How does a small protein grip a site that is part bare backbone and part greasy side chain? The putative bacterial regulatory protein BWY84_00883 offers a strand edge in need of hydrogen-bond partners, flanked by helices that mix nonpolar and charged residues. A binder has to compensate for the water it displaces from these polar groups.

The target sequence: MELLNLGFDNAVVAARVISIIAVNSTPVRRMIETAENAGRLIDATHGKKVKSVVITDSGHYIISAIQPETLAARAEVLKQGQEKKPVKEPVKEKPKEPDKK

The starting minibinder, 63 residues long: MKKIEYEDGTLFIEKRGKNKYFYFFDKNGEFVFEIILLNLEDKRFRKLFLKILKELIKIFKEQ

In silico complex, binder last:
């Protein structure tokens, strides 16, 4: 079971993630407000600027300070099980070792 | 890149690996939102994603 890192020790089961939305327009910000008012918002930003909304199959909206392109690249690597270098890599751990089969 | 016409704008779709990127532009060609669909093979996820996409378009229309 693969976990998608959302920053600040927050993670979500990657297989439950339906969609990632860039927080860069008014419709998206309003969608976040609706989810918050409905009690469906989970804040994984730790007070940092919201850059992404991660939506799960349970209907929860998780806001993250990690860029949407970065989260999407992480999710793709987890699903493929192969090494892939994203164009932008905010996680600066040691070089990611490919999963051996 | 695929192109789908909607009454309020145009949706562009690009597949990158196992993900699909959706870009919505209004009737004037102005960018409105970007949404990424994961897990393309799950029919339940497609149905849930379509609801999310429709909600975004609805919110855009109400502005």
């Amino acid at each position: 079971m693969e976990l998608l890192n959302l920053g600040f020790d927050n993670a979500v089961v990657a297989a439950r993630v339906i969609s990632i939305i860039a927080v860069n327009s008014t419709p998206v910000r309003r969608m976040i407000e609706t989810a918050e008012n409905a009690g469906r918002l989970i804040d994984a930003t730790h007070g940092k600027k919201v850059k992404s909304v991660v939506i799960t199959d349970s209907g929860h909206y998780i806001i993250s300070a990690i860029q949407p392109e970065t989260l999407a690249a992480r999710a793709e690597v987890l699903k493929q099980g192969q090494e892939k270098k994203p164009v932008k890599e905010p996680v600066k751990e040691k070089p990611k070792e490919p999963d051996k089969k | 890149m695929k192109k789908i016409e909607y009454e309020d704008g145009t949706l562009f779709i690009e597949k990158r690996g196992k993900n699909k990127y959706f870009y919505f532009f209004d009737k004037n060609g102005e960018f409105v939102f970007e949404i990424i669909l994961l897990n393309l093979e799950d029919k339940r996820f497609r149905k849930l994603f379509l609801k999310i996409l429709k909600e975004l378009i609805k919110i855009f229309k109400e502005q």

All structures and binding effects here are inferred by computation, and none has been observed in an experiment. At the outset, binder E34 and I36 pair with the backbone of target A22 and I20, while the binder's helix lies across target I18, M31 and I55. Each candidate is made from the incumbent, the best design so far, and compared with it.

What happens with G to H at position 17, N to D at position 39 and Q to T at position 63? Binder G17 grazes target E76, N39 hydrogen-bonds to target K79 and the V17 backbone, and Q63 rests on target T26 and P27. Predicted binding is essentially unchanged, so the incumbent stays. H17 meets target E76 and T63 bonds to target R30, but D39 loses both hydrogen bonds. Gains and losses may cancel.

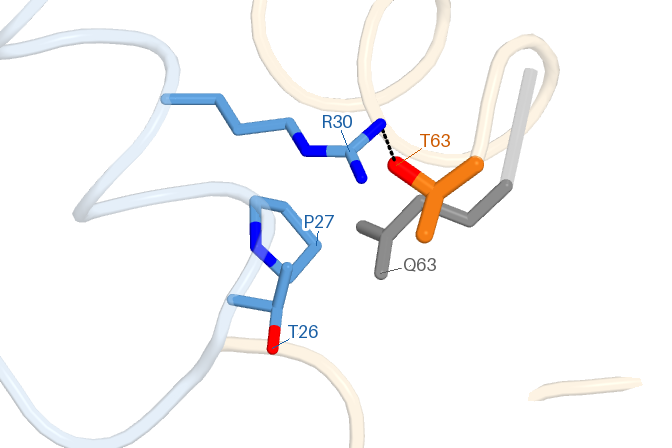
Q to T at position 63 near target T26, P27 and R30, with the old side chain gray, the new one orange and target residues blue. Only one of the repeated predictions is pictured each time, with dashes for its possible hydrogen bonds; the description keeps to bonds found in a majority of the models.

Is there room for L to F at both positions 38 and 56? The first leucine contacts target V17, I18 and I20, the second target V28 and M31. Computed binding goes down sharply, and the complex cannot be modelled reliably. Crowding by either ring is plausible, but there are no contacts to check.

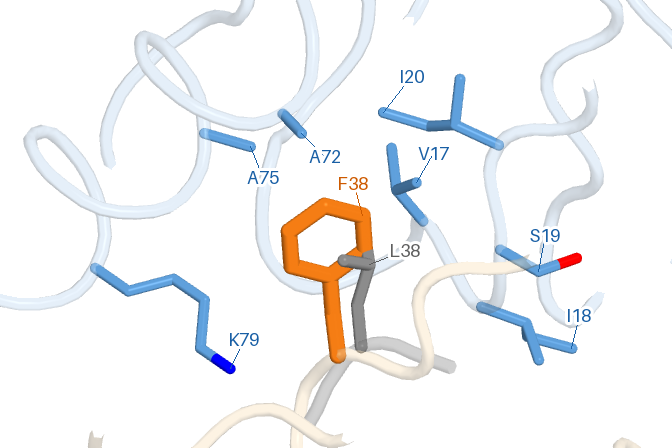
L to F at position 38, with target V17, I18 and I20.

What about K to S at position 18 with Y to W at position 21? The lysine only brushes target E76, K79 and Q80, and the tyrosine target A72. Predicted binding is improved, and this candidate becomes the incumbent. S18 hydrogen-bonds to target E76, W21 lies against target E69 and A72, and binder E41 gains a salt bridge to target K79. A short polar group and a broad ring may suit this helix, though their contributions cannot be separated.

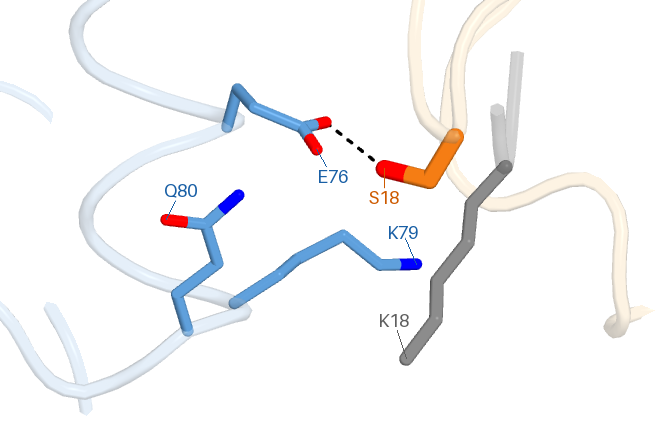
K to S at position 18, beside target E76, K79 and Q80.

How does the design respond to F to L at position 33, I to K at position 52 and Q to D at position 63? F33 skims target S25 and V28, I52 contacts target I55, and Q63 sits on target T26 and P27. It ranks far lower. K52 hydrogen-bonds to target Y61, while L33 and D63 make only glancing contact. Putting a charge in a nonpolar patch is one likely cost.

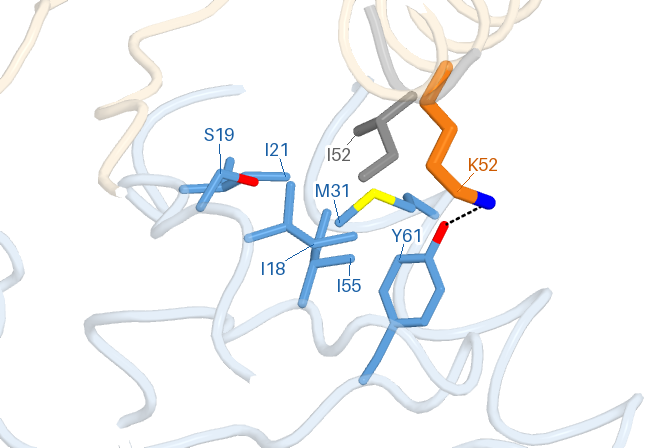
I to K at position 52, among target M31, I55 and Y61.

What follows from F to P at position 31 and F to T at position 45? F31 leans on target N24, and F45 covers target A15 through I18 as well as D57. The predicted effect is negative. P31 has no lasting contact, and T45 reaches only target I18. Lost coverage may be responsible, or proline may disturb the adjoining binder strand.

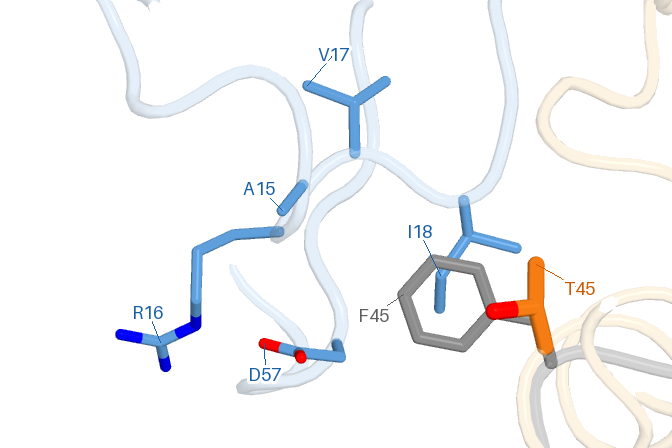
F to T at position 45, with target A15 through I18 and D57.

Where do Y to F at position 23, F to D at position 33 and I to F at position 52 lead? Y23 has no stable target partner, F33 lightly meets target S25 and V28, and I52 touches target I55. Predicted binding is greatly reduced, with no dependable bound arrangement. A carboxylate near target V28 or extra bulk at binder position 52 could be to blame, but both are guesses.

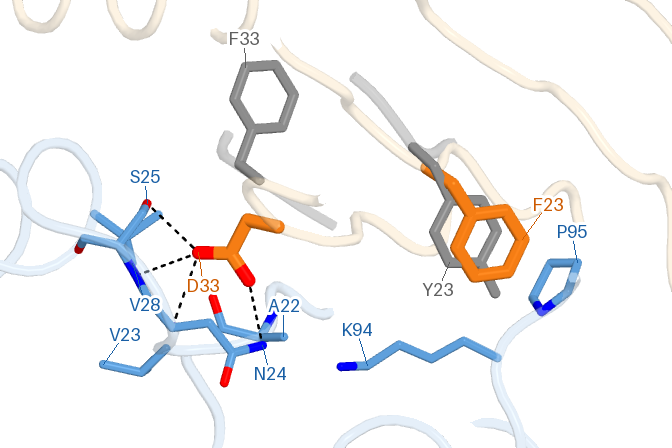
F to D at position 33 and Y to F at position 23, with target S25, V28 and P95.

And F to Y at position 33, N to H at position 39 and L to I at position 56? F33 again skims the surface, N39 bonds to target A14, V17 and K79, and L56 nestles among target I21, P27, V28 and M31. This candidate is predicted to bind much more weakly. Y33 grazes target V28, H39 keeps the backbone bonds but loses the bond to target K79, and I56 retains only target M31. Isoleucine's earlier branching may fit that patch poorly, though any of the three could contribute.

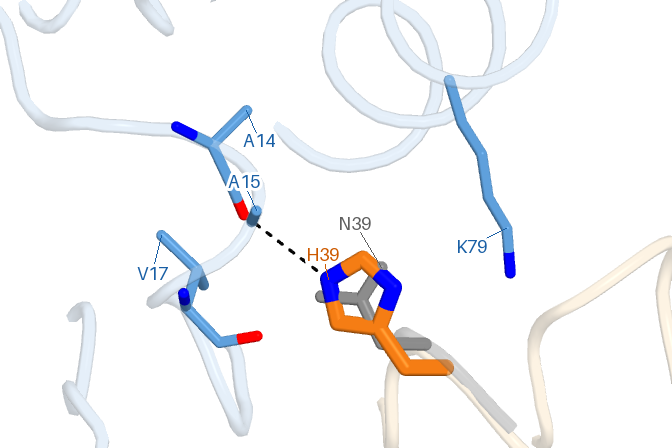
N to H at position 39, near target A14, A15, V17 and K79.

What does L to P at position 40 do, given that this loop leucine makes no sustained target contact? Computed binding goes up, and the proline is carried forward. It makes no sustained contact either, and binder N39 even loses its bonds to the target backbone, so the contacts do not explain the gain. Proline may stiffen the loop in a useful shape.

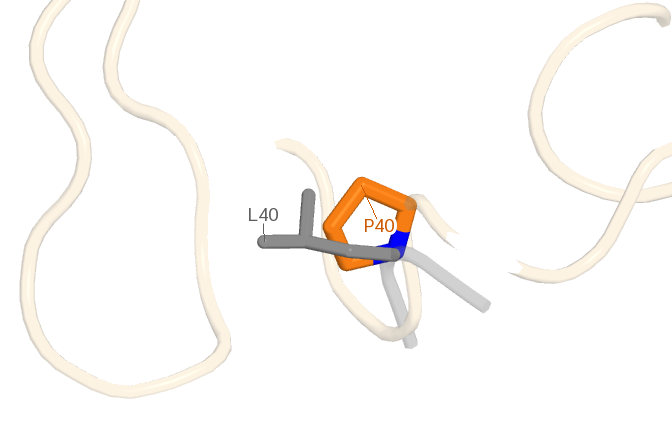
L to P at position 40, with no target residue near enough to draw.

How do N to R at position 19 and F to V at position 60 fare? N19 brushes target A72 and E76, while F60 rests on target P27. The pair ranks lower. Yet R19 forms a salt bridge with target E76 and bonds to the A72 backbone, and V60 still meets target P27. Perhaps the new bonds fail to repay the cost of desolvating arginine, or valine suits the binder's helix less well.

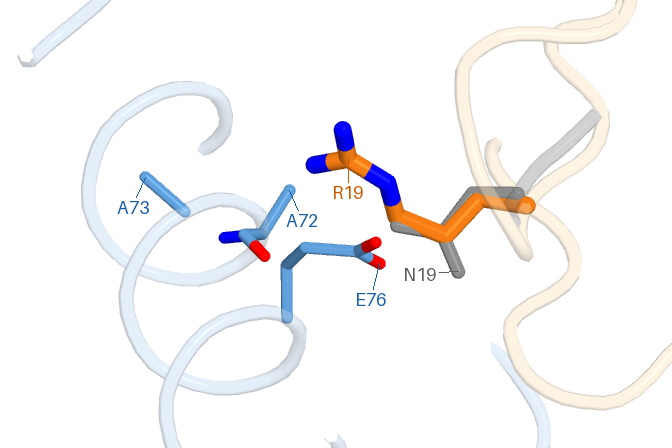
N to R at position 19, beside target A72, A73 and E76.

What if F to L at position 31 alone replaces the ring lying on target N24? Predicted binding is about the same, and the incumbent stays. L31 holds no persistent contact, suggesting that the ring contributes little.

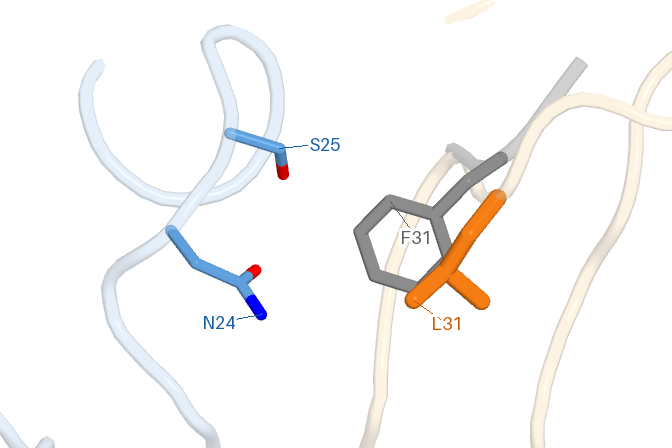
F to L at position 31, near target N24 and S25.

Does N to L at position 19 matter, where the asparagine just reaches target A72 and E76? Computed binding holds roughly level, and the replacement is not kept. L19 settles on target A72, a reasonable nonpolar match, but contacts lost at binder I36 and L38 may offset it.

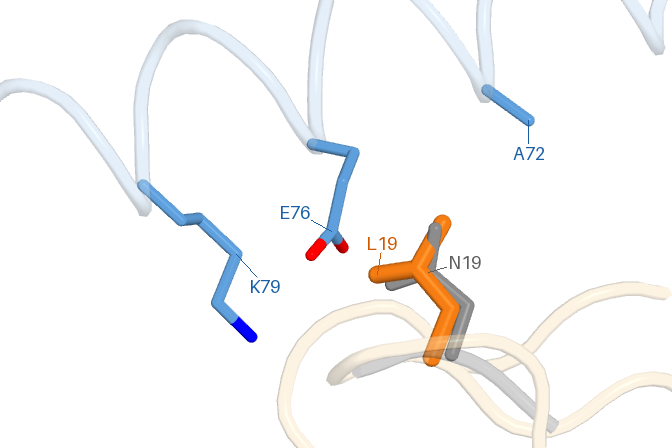
N to L at position 19, with target A72, E76 and K79.

What of a charge reversal, E to R at position 55, where the glutamate lies against target M31? The predicted effect is about neutral, so glutamate stays. Arginine touches the same methionine, which probably needs only the hydrocarbon stem that both side chains provide.

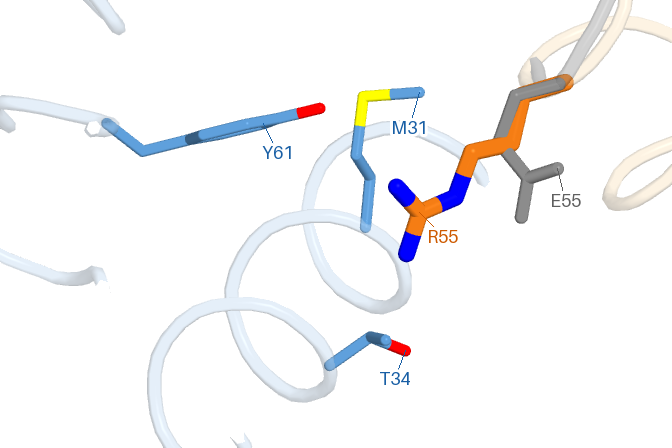
E to R at position 55, near target M31, T34 and Y61.

How does an isomer behave, with I to L at position 36? The isoleucine contacts target I20 and P68, and its backbone bonds to target S19 and I20. Predicted binding is reduced. Leucine keeps those bonds and the I20 contact but exchanges target P68 for A72. As this replacement comes alone, it suggests that isoleucine's shape, or its preference for strands, matters here.

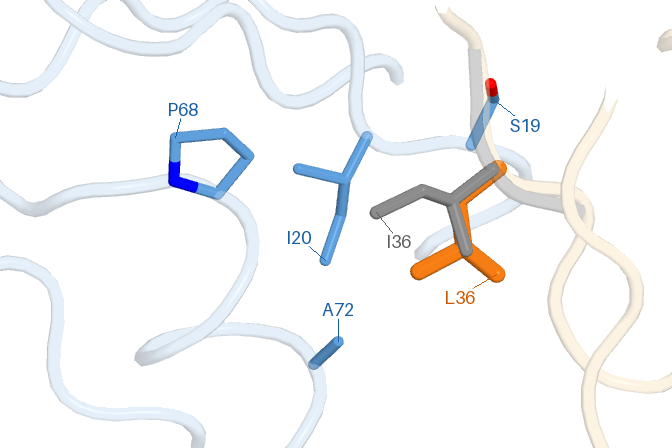
I to L at position 36, among target S19, I20, P68 and A72.

What happens when F to D at position 31 puts an acid in place of the ring on target N24? The candidate ranks about level and is set aside. D31 only grazes target N24. With leucine and aspartate both tolerated, this position appears peripheral.

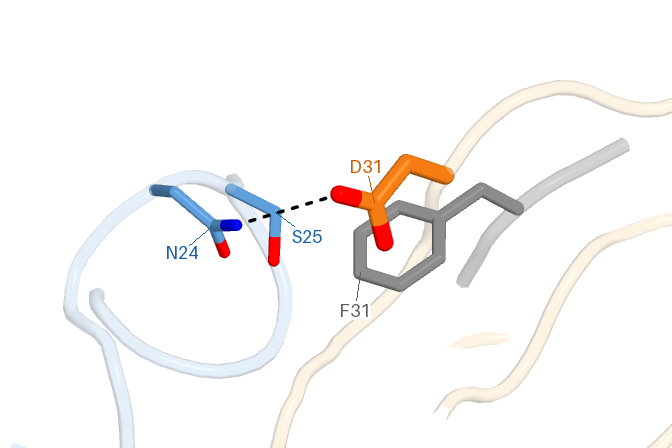
F to D at position 31, beside target N24 and S25.

What comes of N to G at position 19, Y to W at position 23 and F to T at position 60? N19 skims target A72 and E76, Y23 lacks a regular partner, and F60 touches target P27. Predicted binding is nearly unchanged, leaving the incumbent in place. G19 loses contact, T60 keeps a faint one, and W23 reaches target P95. That proline lies in a highly charged, probably mobile tail, so touching it may bring little.

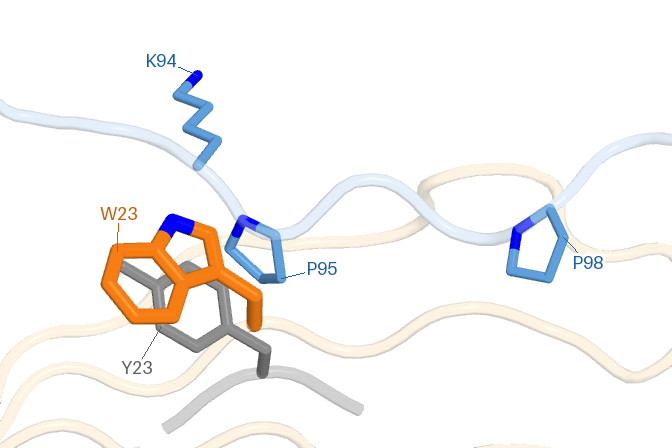
Y to W at position 23, with target K94, P95 and P98.

How about N to Q at position 19, L to I at position 38 and F to L at position 45? N19 brushes target A72 and E76. L38 contacts target V17, I18 and I20 and pairs with the I18 backbone, while F45 covers target R16 through I18. This candidate is predicted to bind more tightly and becomes the incumbent. Q19 hydrogen-bonds to the target A72 backbone, and I38 keeps target V17 and I20 while its backbone bonds to target K79. Binder N39 regains its bonds to target A14 and V17, though L45 touches only lightly. A better-seated loop may explain the gain, but no single replacement can claim it.

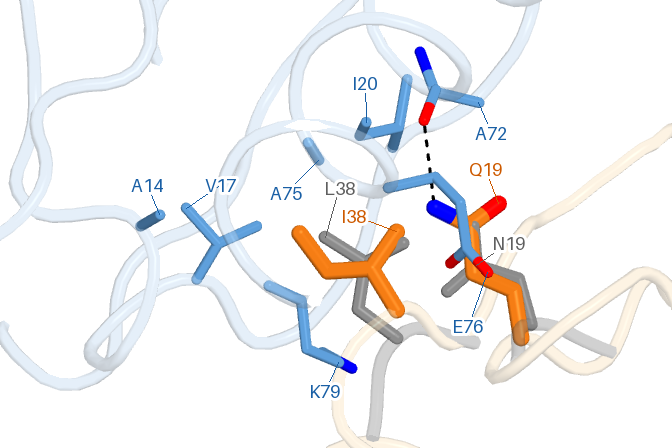
L to I at position 38 and N to Q at position 19, with target V17, I20, A72 and K79.

What results from L to K at position 45, L to I at position 48 and Q to E at position 63? L45 skims target A15 through I18 and D57, L48 rests on target I18 and D57, and Q63 grazes target T26 and P27. Computed binding goes down. I48 keeps its partners, E63 brushes target R30, and K45 bonds to the backbone of target A15 and V17 as binder N39 loses its backbone partners. The lysine may be competing with that asparagine.

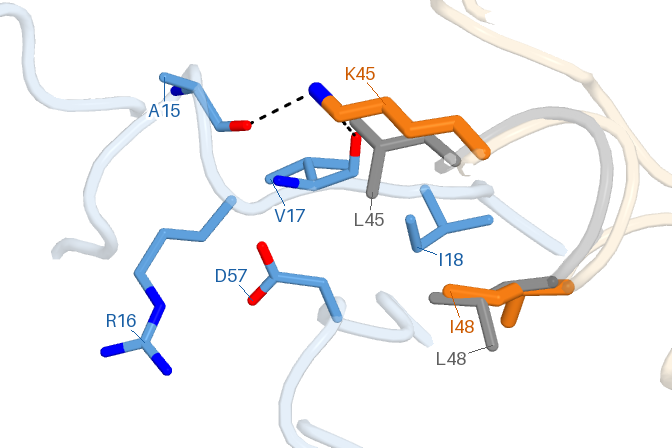
L to K at position 45 and L to I at position 48, near target A15 through I18 and D57.

And I to M at position 38 with F to I at position 49? I38 engages target V17, I20 and K79, and F49 lies on target S19. The predicted effect is strongly negative. M38 restores backbone pairing with target I18, but I49 loses hold of the target, and binder N39's backbone partners and E41's salt bridge disappear. Either a shifted loop or a gap left by the ring could account for it.

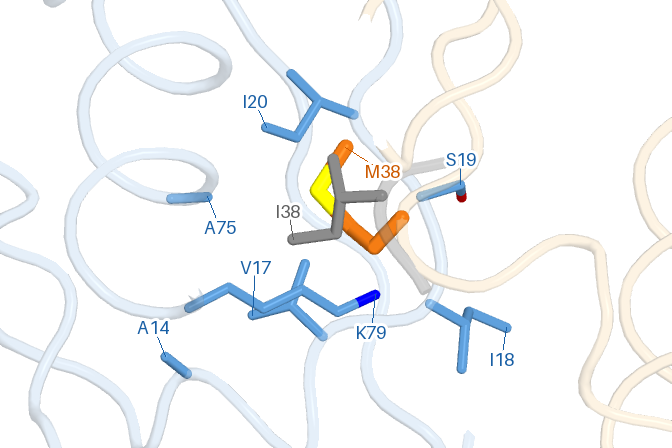
I to M at position 38, among target V17, I18, I20 and K79.

The best design overall is therefore the incumbent carrying S18, Q19, W21, I38, P40 and L45. It ranks far higher than the start, and its interface is predicted with confidence.

Its sequence: MKKIEYEDGTLFIEKRGSQKWFYFFDKNGEFVFEIILINPEDKRLRKLFLKILKELIKIFKEQ

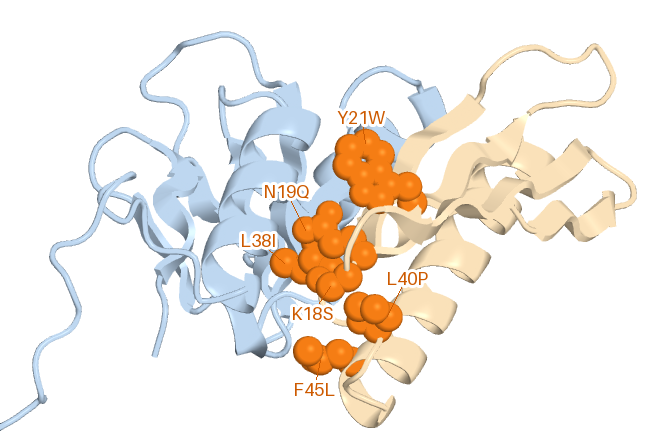
The whole final complex, with the target pale blue, the binder pale orange and side chains that differ from the start as orange spheres.

What, then, does this target want? The predictions favor a binder strand that pairs with target I20 and A22 through positions 36 and 34, with isoleucine preferred to leucine at 36. In the following loop they favor proline at 40, the only gain traced to one replacement, alongside a branched aliphatic residue at 38, a hydrogen-bonding N39, and E41 opposite target K79. Facing the target helix from E69 to K79, they favor small polar S18, amide Q19 and aromatic W21, although each arrives with other replacements.

On the binder's helix, the favored design keeps nonpolar L48, F49, I52, L56 and I59 over the surface around target I18, I21 and M31, with R44 beside target D57. Binder positions 31 and 55 tolerate quite different side chains. Combinations that put lysine at 45 or 52, add rings at 38, 52 or 56, or replace F33 or F49 all rank lower and are best avoided, even though individual blame is uncertain. Candidates with a new hydrogen bond or salt bridge can still lose predicted affinity, so polar additions should be weighed against the packing and bonds they displace.